The target is a Nudix hydrolase domain-containing protein from Staphylococcus.

Target sequence: MITNDQFNNKIEMQFTNPDDQANGEHVLAIPLYQGKYILTNHKKRGIEFPGGKIEKNETSENAIKRELFEETGAIVQDMQYIAQYTVYHPNGKRWFTKDVFAVNVKKIESKQDYLETNGPVIVHTLDAIDEHEKSYLLTDEVILKCAERVNQLGLYQ

Starting minibinder sequence: QFDFAENATDEDIAEAEEKALELELDDMQELWNLVVDAFGLEGASQEEKMNAYETVAERVLEARQ

Folding the sequences together gives this model.
């Protein structure tokens, strides 16, 4: 699919086939725990799905585990690579590529510090979050389509 | 109405670019927020915010090559 973000960048996204390998620069988790979404409350952006840049010598899977724990205290049981998207400047040059994972959460541990976030936000539906608390990322069409895909696949419900 | 193109200096833009290059940019909202803060544009029109954002974004993109 092709769409735009709120900053006039072009976004190209595709859903994965079962054997596709993650090779993006960033990861995004769509985590579920007992049928509920686990989001994070970013200190500067608002409520959003957890994620971040893949570190040097880190796999996408390990980046998901690390970012989820750092931002929410969630412990991963398993995950599935469901989508990849790329963000382009209007001039056609690439900003970055993100790998999107559906994540099955085993448990959530309480932490003293969530670094850049204020910790987990757990909701049954995204509509339960007030619009003014949502980050721009959580309102982007590409992210909503990825969350819809997780539901369509019946993953971790 | 504040006109970013008339009032921002090359030095101001270069300073904002330098700060933006220190970001681990994992979504474009981070750059938007940095630009709005750097130029004091919280109360500005959306058009003025976008003009400032696009100016800094283009420099950051080139520098990241």
């Amino acid at each position: 699919m092709i769409t735009n973000d709120q900053f006039n960048n072009k976004i190209e996204m595709q859903f994965t086939n079962p054997d596709d390998q993650a090779n993006g620069e960033h990861v995004l988790a769509i985590p579920l725990y007992q049928g509920k979404y686990i989001l994070t409350n970013h200190k500067k952006r608002g409520i959003e799905f957890p994620g971040g840049k893949i570190e040097k010598n880190e796999t996408s899977e390990n980046a998901i585990k690390r970012e989820l724990f750092e931002e929410t205290g969630a412990i991963v049981q398993d995950m599935q690579y469901i989508a990849q998207y790329t963000v382009y400047h209007p001039n056609g040059k690439r900003w970055f590529t993100k790998d999107v994972f559906a994540v099955n959460v085993k448990k959530i541990e309480s932490k003293q510090d969530y670094l850049e976030t204020n910790g987990p936000v757990i909701v049954h539906t995204l509509d339960a979050i007030d619009e003014h608390e949502k980050s721009y990322l959580l309102t982007d069409e590409v992210i909503l389509k990825c969350a819809e895909r997780v539901n369509q696949l019946g993953l971790y419900q | 109405q504040f006109d970013f193109a008339e009032n921002a200096t090359d030095e101001d833009i270069a300073e904002a670019e330098e700060k933006a290059l220190e970001l681990e940019l994992d979504d474009m909202q981070e750059l938007w927020n940095l630009v709005v803060d750097a130029f004091g544009l919280e109360g500005a029109s959306q058009e003025e915010k976008m003009n400032a954002y696009e100016t800094v974004a283009e420099r950051v993109l080139e520098a990241r090559q």

Every structure and outcome described here was predicted by computer, and none has been tested in the laboratory.

The first design carried the swap D26Y in a binder loop, and it scored below the starting sequence. The aspartate had rested against the target's G52, with its backbone hydrogen-bonded to the target's K98. Tyrosine gave up these contacts to lie against the target's H26 and F96, and binder Q29 lost its hold on the target's R45 and Y136 backbone. The large ring probably disturbed the seating of the loop. The starting sequence remained the parent, the best design so far and the basis for the next swap.

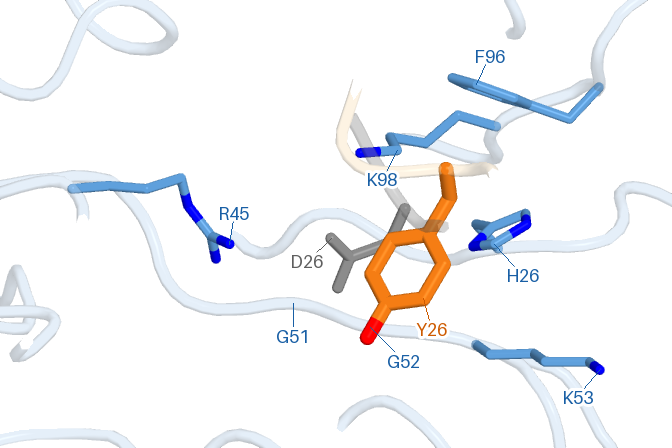
D26Y near the target's H26, G52, F96 and K98, with the old side chain in gray, the new one in orange and target residues in blue. Each close-up shows one of several predicted models, with close polar atoms joined by dashes; the description keeps to bonds found in a majority of the models.

M50F, in the binder's third helix, scored far below the parent. Methionine had touched the target's F7, but with phenylalanine the binder could not be placed reliably. A rigid ring may not fit where a flexible chain did.

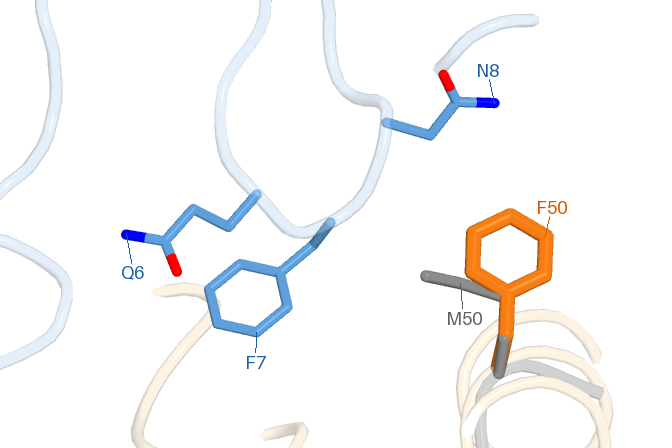
M50F laid onto the parent's pose, beside the target's Q6, F7 and N8.

Q29L in the second helix and E62D in the third together fell far below the parent. Leucine still met the target's F7 and Y136 but left R45, and the side-chain hydrogen bond to the Y136 backbone gave way to one from the binder's own backbone. D62 kept the salt bridge to the target's K93. Loss of the glutamine amide was a plausible cause, though the swaps were not separated.

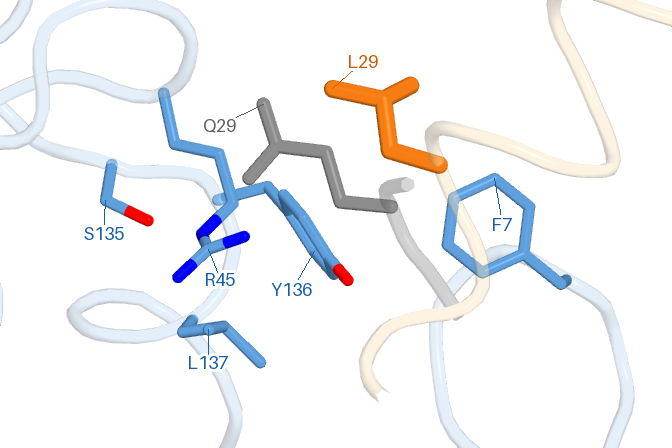
Q29L among the target's F7, R45 and Y136.

A design combining A57I and V60T also scored far below the parent, and it had no dependable pose. Both original third-helix residues had lain against the target's W95. Isoleucine added bulk and threonine brought a hydroxyl to an apolar contact, so either could have spoiled the fit.

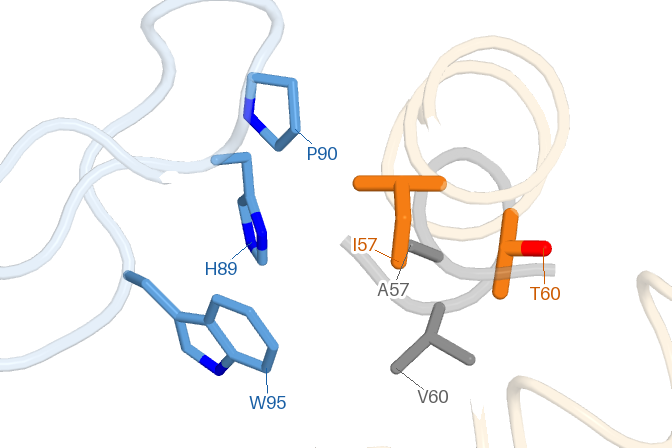
A57I and V60T near the target's H89, P90 and W95.

Pairing D27N with R64V put the design far below the parent. D27, in the binder's loop, had formed a salt bridge with the target's R45 despite lying near the like-charged E48, while binder R64 only grazed the target's W95. The new pose was uncertain. Removing the aspartate's charge may have mattered, but a role for R64V could not be excluded.

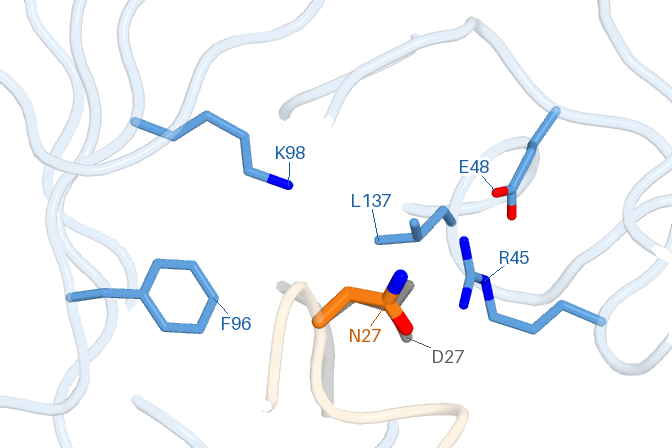
D27N near the target's R45, E48 and K98.

D26N scored above the parent. Asparagine preserved the contact with the target's G52 and the backbone hydrogen bond to K98, and it added hydrogen bonds to the target's H26 and the backbone of K53. An amide is about the size of a carboxylate but can also donate hydrogen bonds, so it probably gained partners without the disruption seen with tyrosine. This design became the parent.

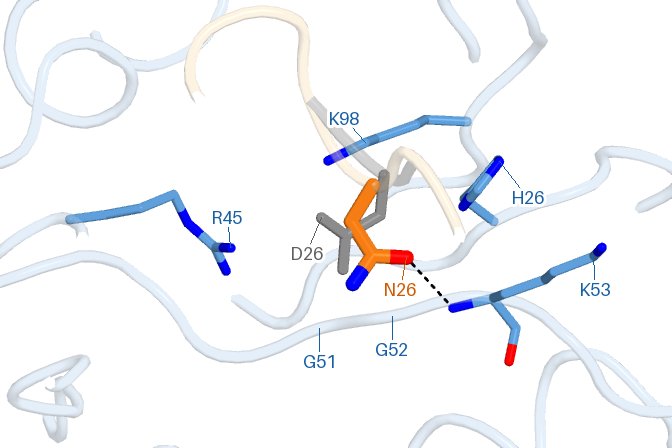
D26N among the target's H26, G52, K53 and K98.

With M28Y and Q29Y in the second helix, the next design landed far below the parent. Binder M28 had nestled among the target's F7, W95 and F96, and Q29 had reached F7, R45 and Y136. No trustworthy complex emerged, perhaps because adjacent tyrosines were too bulky for this site.

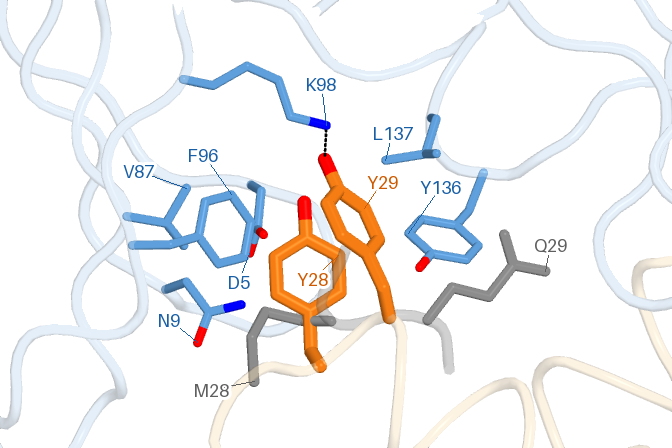
M28Y and Q29Y near the target's V87, F96, K98 and Y136.

Q29M alone scored below the parent. Methionine stayed against the target's F7 and Y136 but lost the R45 contact and the hydrogen bond to the Y136 backbone. It resembles glutamine in length but has no amide, which suggested that the polar tip was useful.

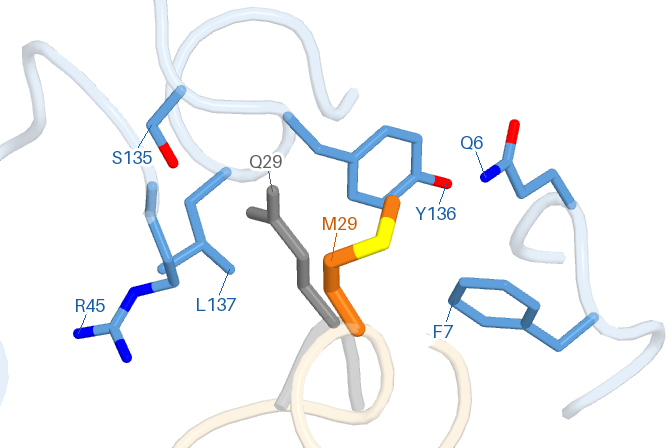
Q29M beside the target's F7, R45 and Y136.

Shortening a second-helix side chain through E30D lifted the design above the parent. Aspartate kept the contact and salt bridge with the target's R45, and the changes appeared around it. Binder D27 traded its salt bridge with R45 for one with the target's K98 and no longer sat close to the target's E48. Binder Q29 and N33 gained hydrogen bonds to the target backbone at R45 and K44, respectively, although binder N26 left the target's G52. The shorter acid may have let the helix settle closer. This design, carrying D26N and E30D, became the parent.

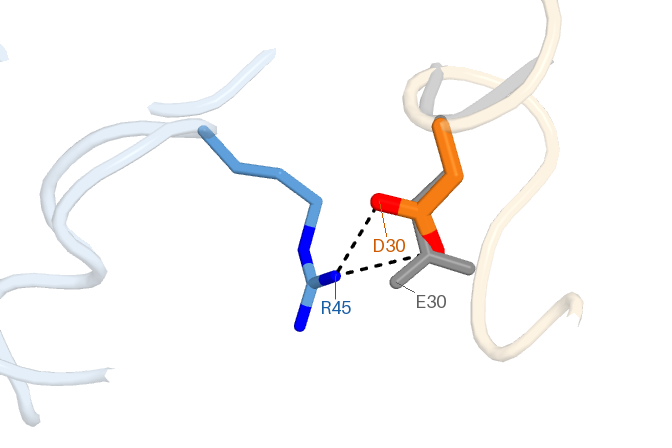
E30D beside the target's R45.

L61K, in the third helix, scored far below the parent. Leucine had fitted against the target's H89, K93 and W95, whereas lysine touched only P90. The whole binder shifted, and its loop lost contacts with the target's K53, W95 and K98 while finding others. A positive charge probably suited neither the tryptophan ring nor the neighboring target lysine.

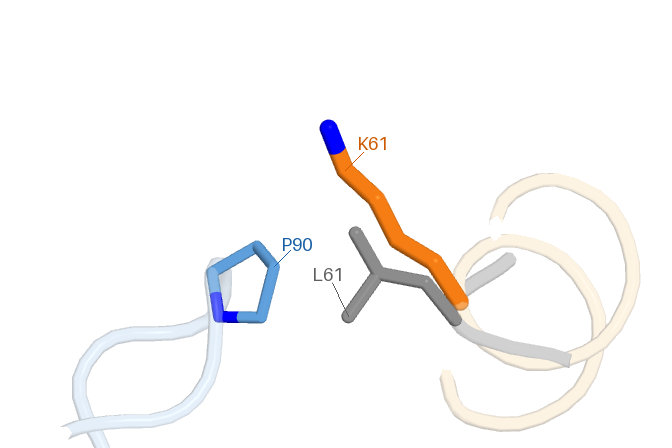
L61K near the target's P90, with the old binder laid onto the new pose.

Q29M was tried again on the current parent and came out far below it. Methionine retained the target's F7 and Y136 but could not replace glutamine's hydrogen bonds to the backbone of R45 and Y136. The links from binder D27 to target K98 and from binder N33 to target K44 vanished too. The same swap probably cost more now because Q29 supported a larger polar network.

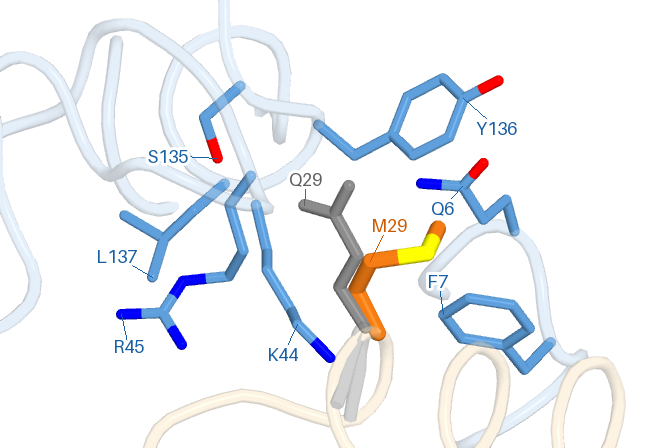
Q29M near the target's F7, K44, R45 and Y136.

The third-helix swaps Y53I and L61M jointly scored far below the parent and left the binding mode unresolved. Binder Y53 had leaned on the target's F7 and hydrogen-bonded to N9, and isoleucine offered neither a ring nor a hydroxyl. Methionine also changed the shape presented to the target's H89, K93 and W95, so the loss could not be assigned to one swap.

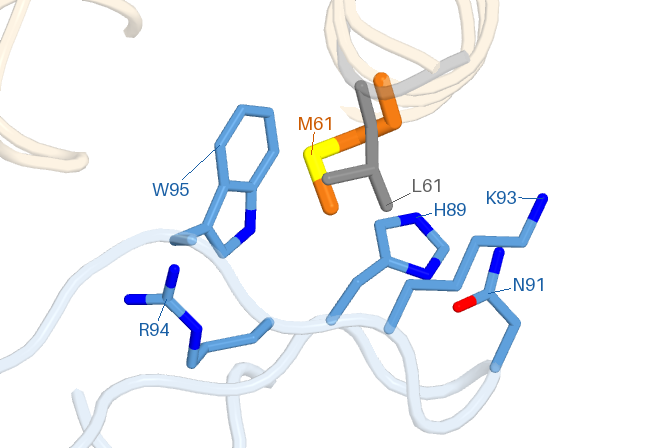
L61M laid onto the parent's pose, near the target's H89, K93 and W95.

L61F by itself ended far below the parent. Phenylalanine kept leucine's contacts with the target's H89, K93 and W95 and even added R94, but binder A57 came away from W95. The larger ring may have propped the helix off the target, gaining a local contact at the expense of the overall fit.

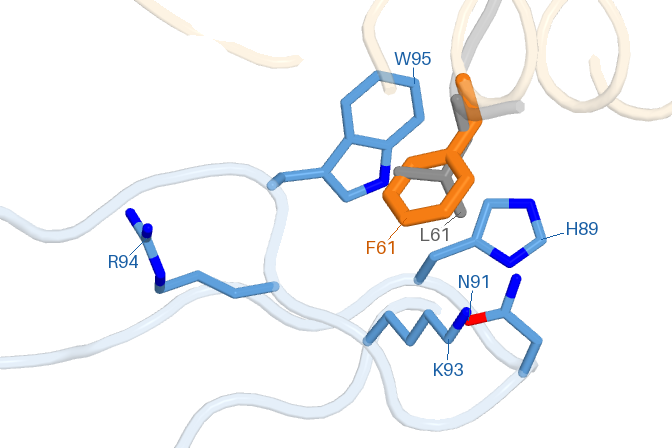
L61F among the target's H89, K93, R94 and W95.

Combining A57L with L61F likewise gave a design far below the parent, this time without a credible pose. The swaps enlarged side chains a helical turn apart that had both faced the target's W95, and crowding was a likely explanation. Because L61F had already fared poorly alone, the result said little about A57L.

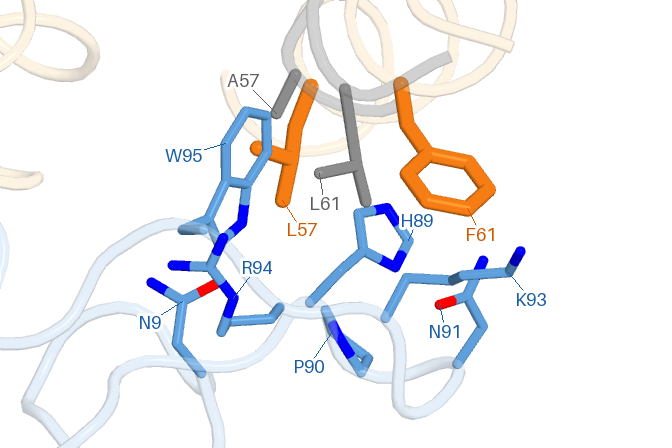
A57L and L61F near the target's H89, K93 and W95.

Y53K scored far below the parent. Lysine removed the aromatic surface that had met the target's F7 and the hydroxyl that could bond to N9, and the binder's position became uncertain. Made alone, this swap pointed more directly to the value of the tyrosine.

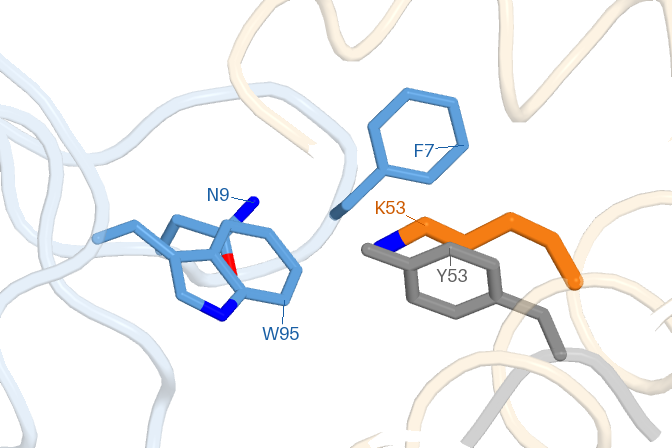
Y53K near the target's F7, N9 and W95.

Together, M28I and Q29M placed the design far below the parent. Isoleucine maintained the contacts with the target's F7, W95 and F96, and methionine touched F7, R45 and Y136. However, glutamine's hydrogen bonds were gone, as was the bond from binder N33 to the target's K44. Q29M alone had caused a large drop on this parent, so the effect of M28I remained unknown.

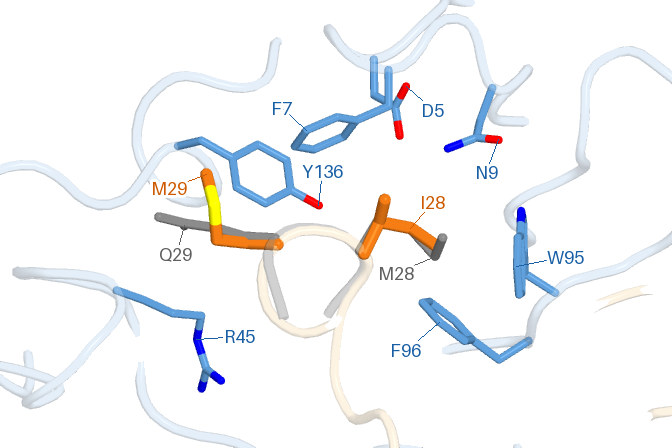
M28I and Q29M among the target's F7, R45, W95, F96 and Y136.

The second-helix swap N33T scored far below the parent, with no convincing placement of the binder. Asparagine had hydrogen-bonded to the backbone of the target's K44. Threonine is shorter and branches close to the main chain, so it may have failed to reach that partner or strained the helix.

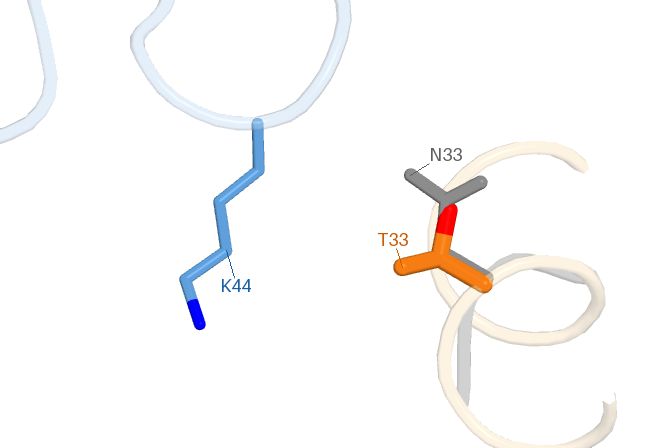
N33T laid onto the parent's pose, beside the target's K44.

E58Q and L61V, both in the third helix, brought the design above the parent. Like the glutamate before it, Q58 only brushed the target's H89 and N91, and valine kept leucine's contacts with H89, K93 and W95. Binder E62 gained a hydrogen bond to the target's N91 and closer contact with K93, while binder L31 reached the target's W95. A smaller apolar residue at 61 may have allowed a snugger approach, consistent with the poorer results for lysine and phenylalanine, but removing the charge at 58 could also have contributed. Both swaps passed into the new parent.

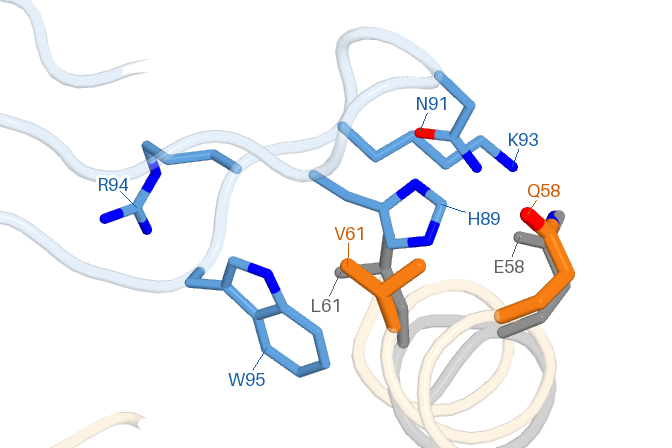
E58Q and L61V near the target's H89, N91, K93 and W95.

D30E, which restored the original glutamate, scored far below the parent. Aspartate had formed a salt bridge with the target's R45, and the longer acid yielded no reliable complex. The direction agreed with the earlier gain from E30D, but the contacts did not explain the size of the drop, since glutamate had made the same salt bridge in earlier designs.

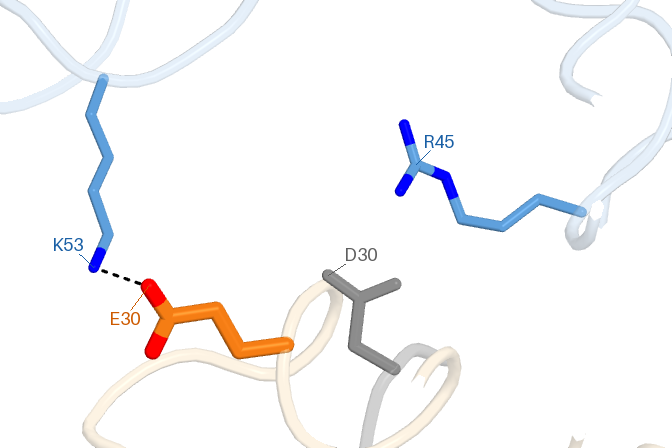
D30E near the target's R45 and K53.

The best design overall carried D26N, E30D, E58Q and L61V. It scored far above the starting sequence, and its interface was predicted with confidence.

Final sequence: QFDFAENATDEDIAEAEEKALELELNDMQDLWNLVVDAFGLEGASQEEKMNAYETVAQRVVEARQ

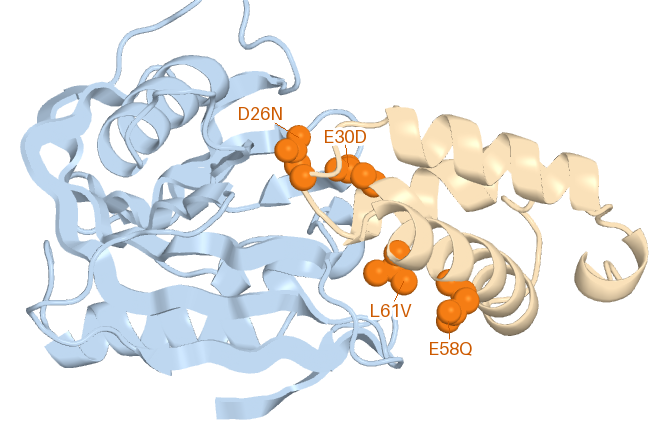
The final complex, with the target in pale blue, the binder in pale orange and side chains that differ from the start as orange spheres.

Across these designs, the predictions favored a close apolar fit around the target's F7, W95 and F96. Binder L25, M28, L31, W32, Y53, A57, V60 and V61 covered this aromatic surface, with Y53 also hydrogen-bonding to the target's N9. Tyrosine was preferred at 53, and a compact apolar residue at 61, although valine was tested only alongside E58Q. Alanine at 57 and valine at 60 were retained, but their replacements were tried only in pairs.

Beside this patch, the predictions favored polar side chains of particular lengths. Binder Q29 and N33 supplied amides to the target backbone at K44, R45 and Y136. The short acids D27 and D30 paired with the target's K98 and R45, respectively, and binder E62 paired with the target's K93. Asparagine was preferred at binder position 26, though of its earlier contacts only the backbone hydrogen bond to the target's K98 remained in the final model.

The changes to avoid, as far as the predictions showed, were aromatic rings at binder positions 26, 50 and 61, lysine at 53 or 61, loss of the amide at 29 or 33, and a longer acid at 30. The modelled gains came from modest swaps that kept side chains the same size or made them smaller.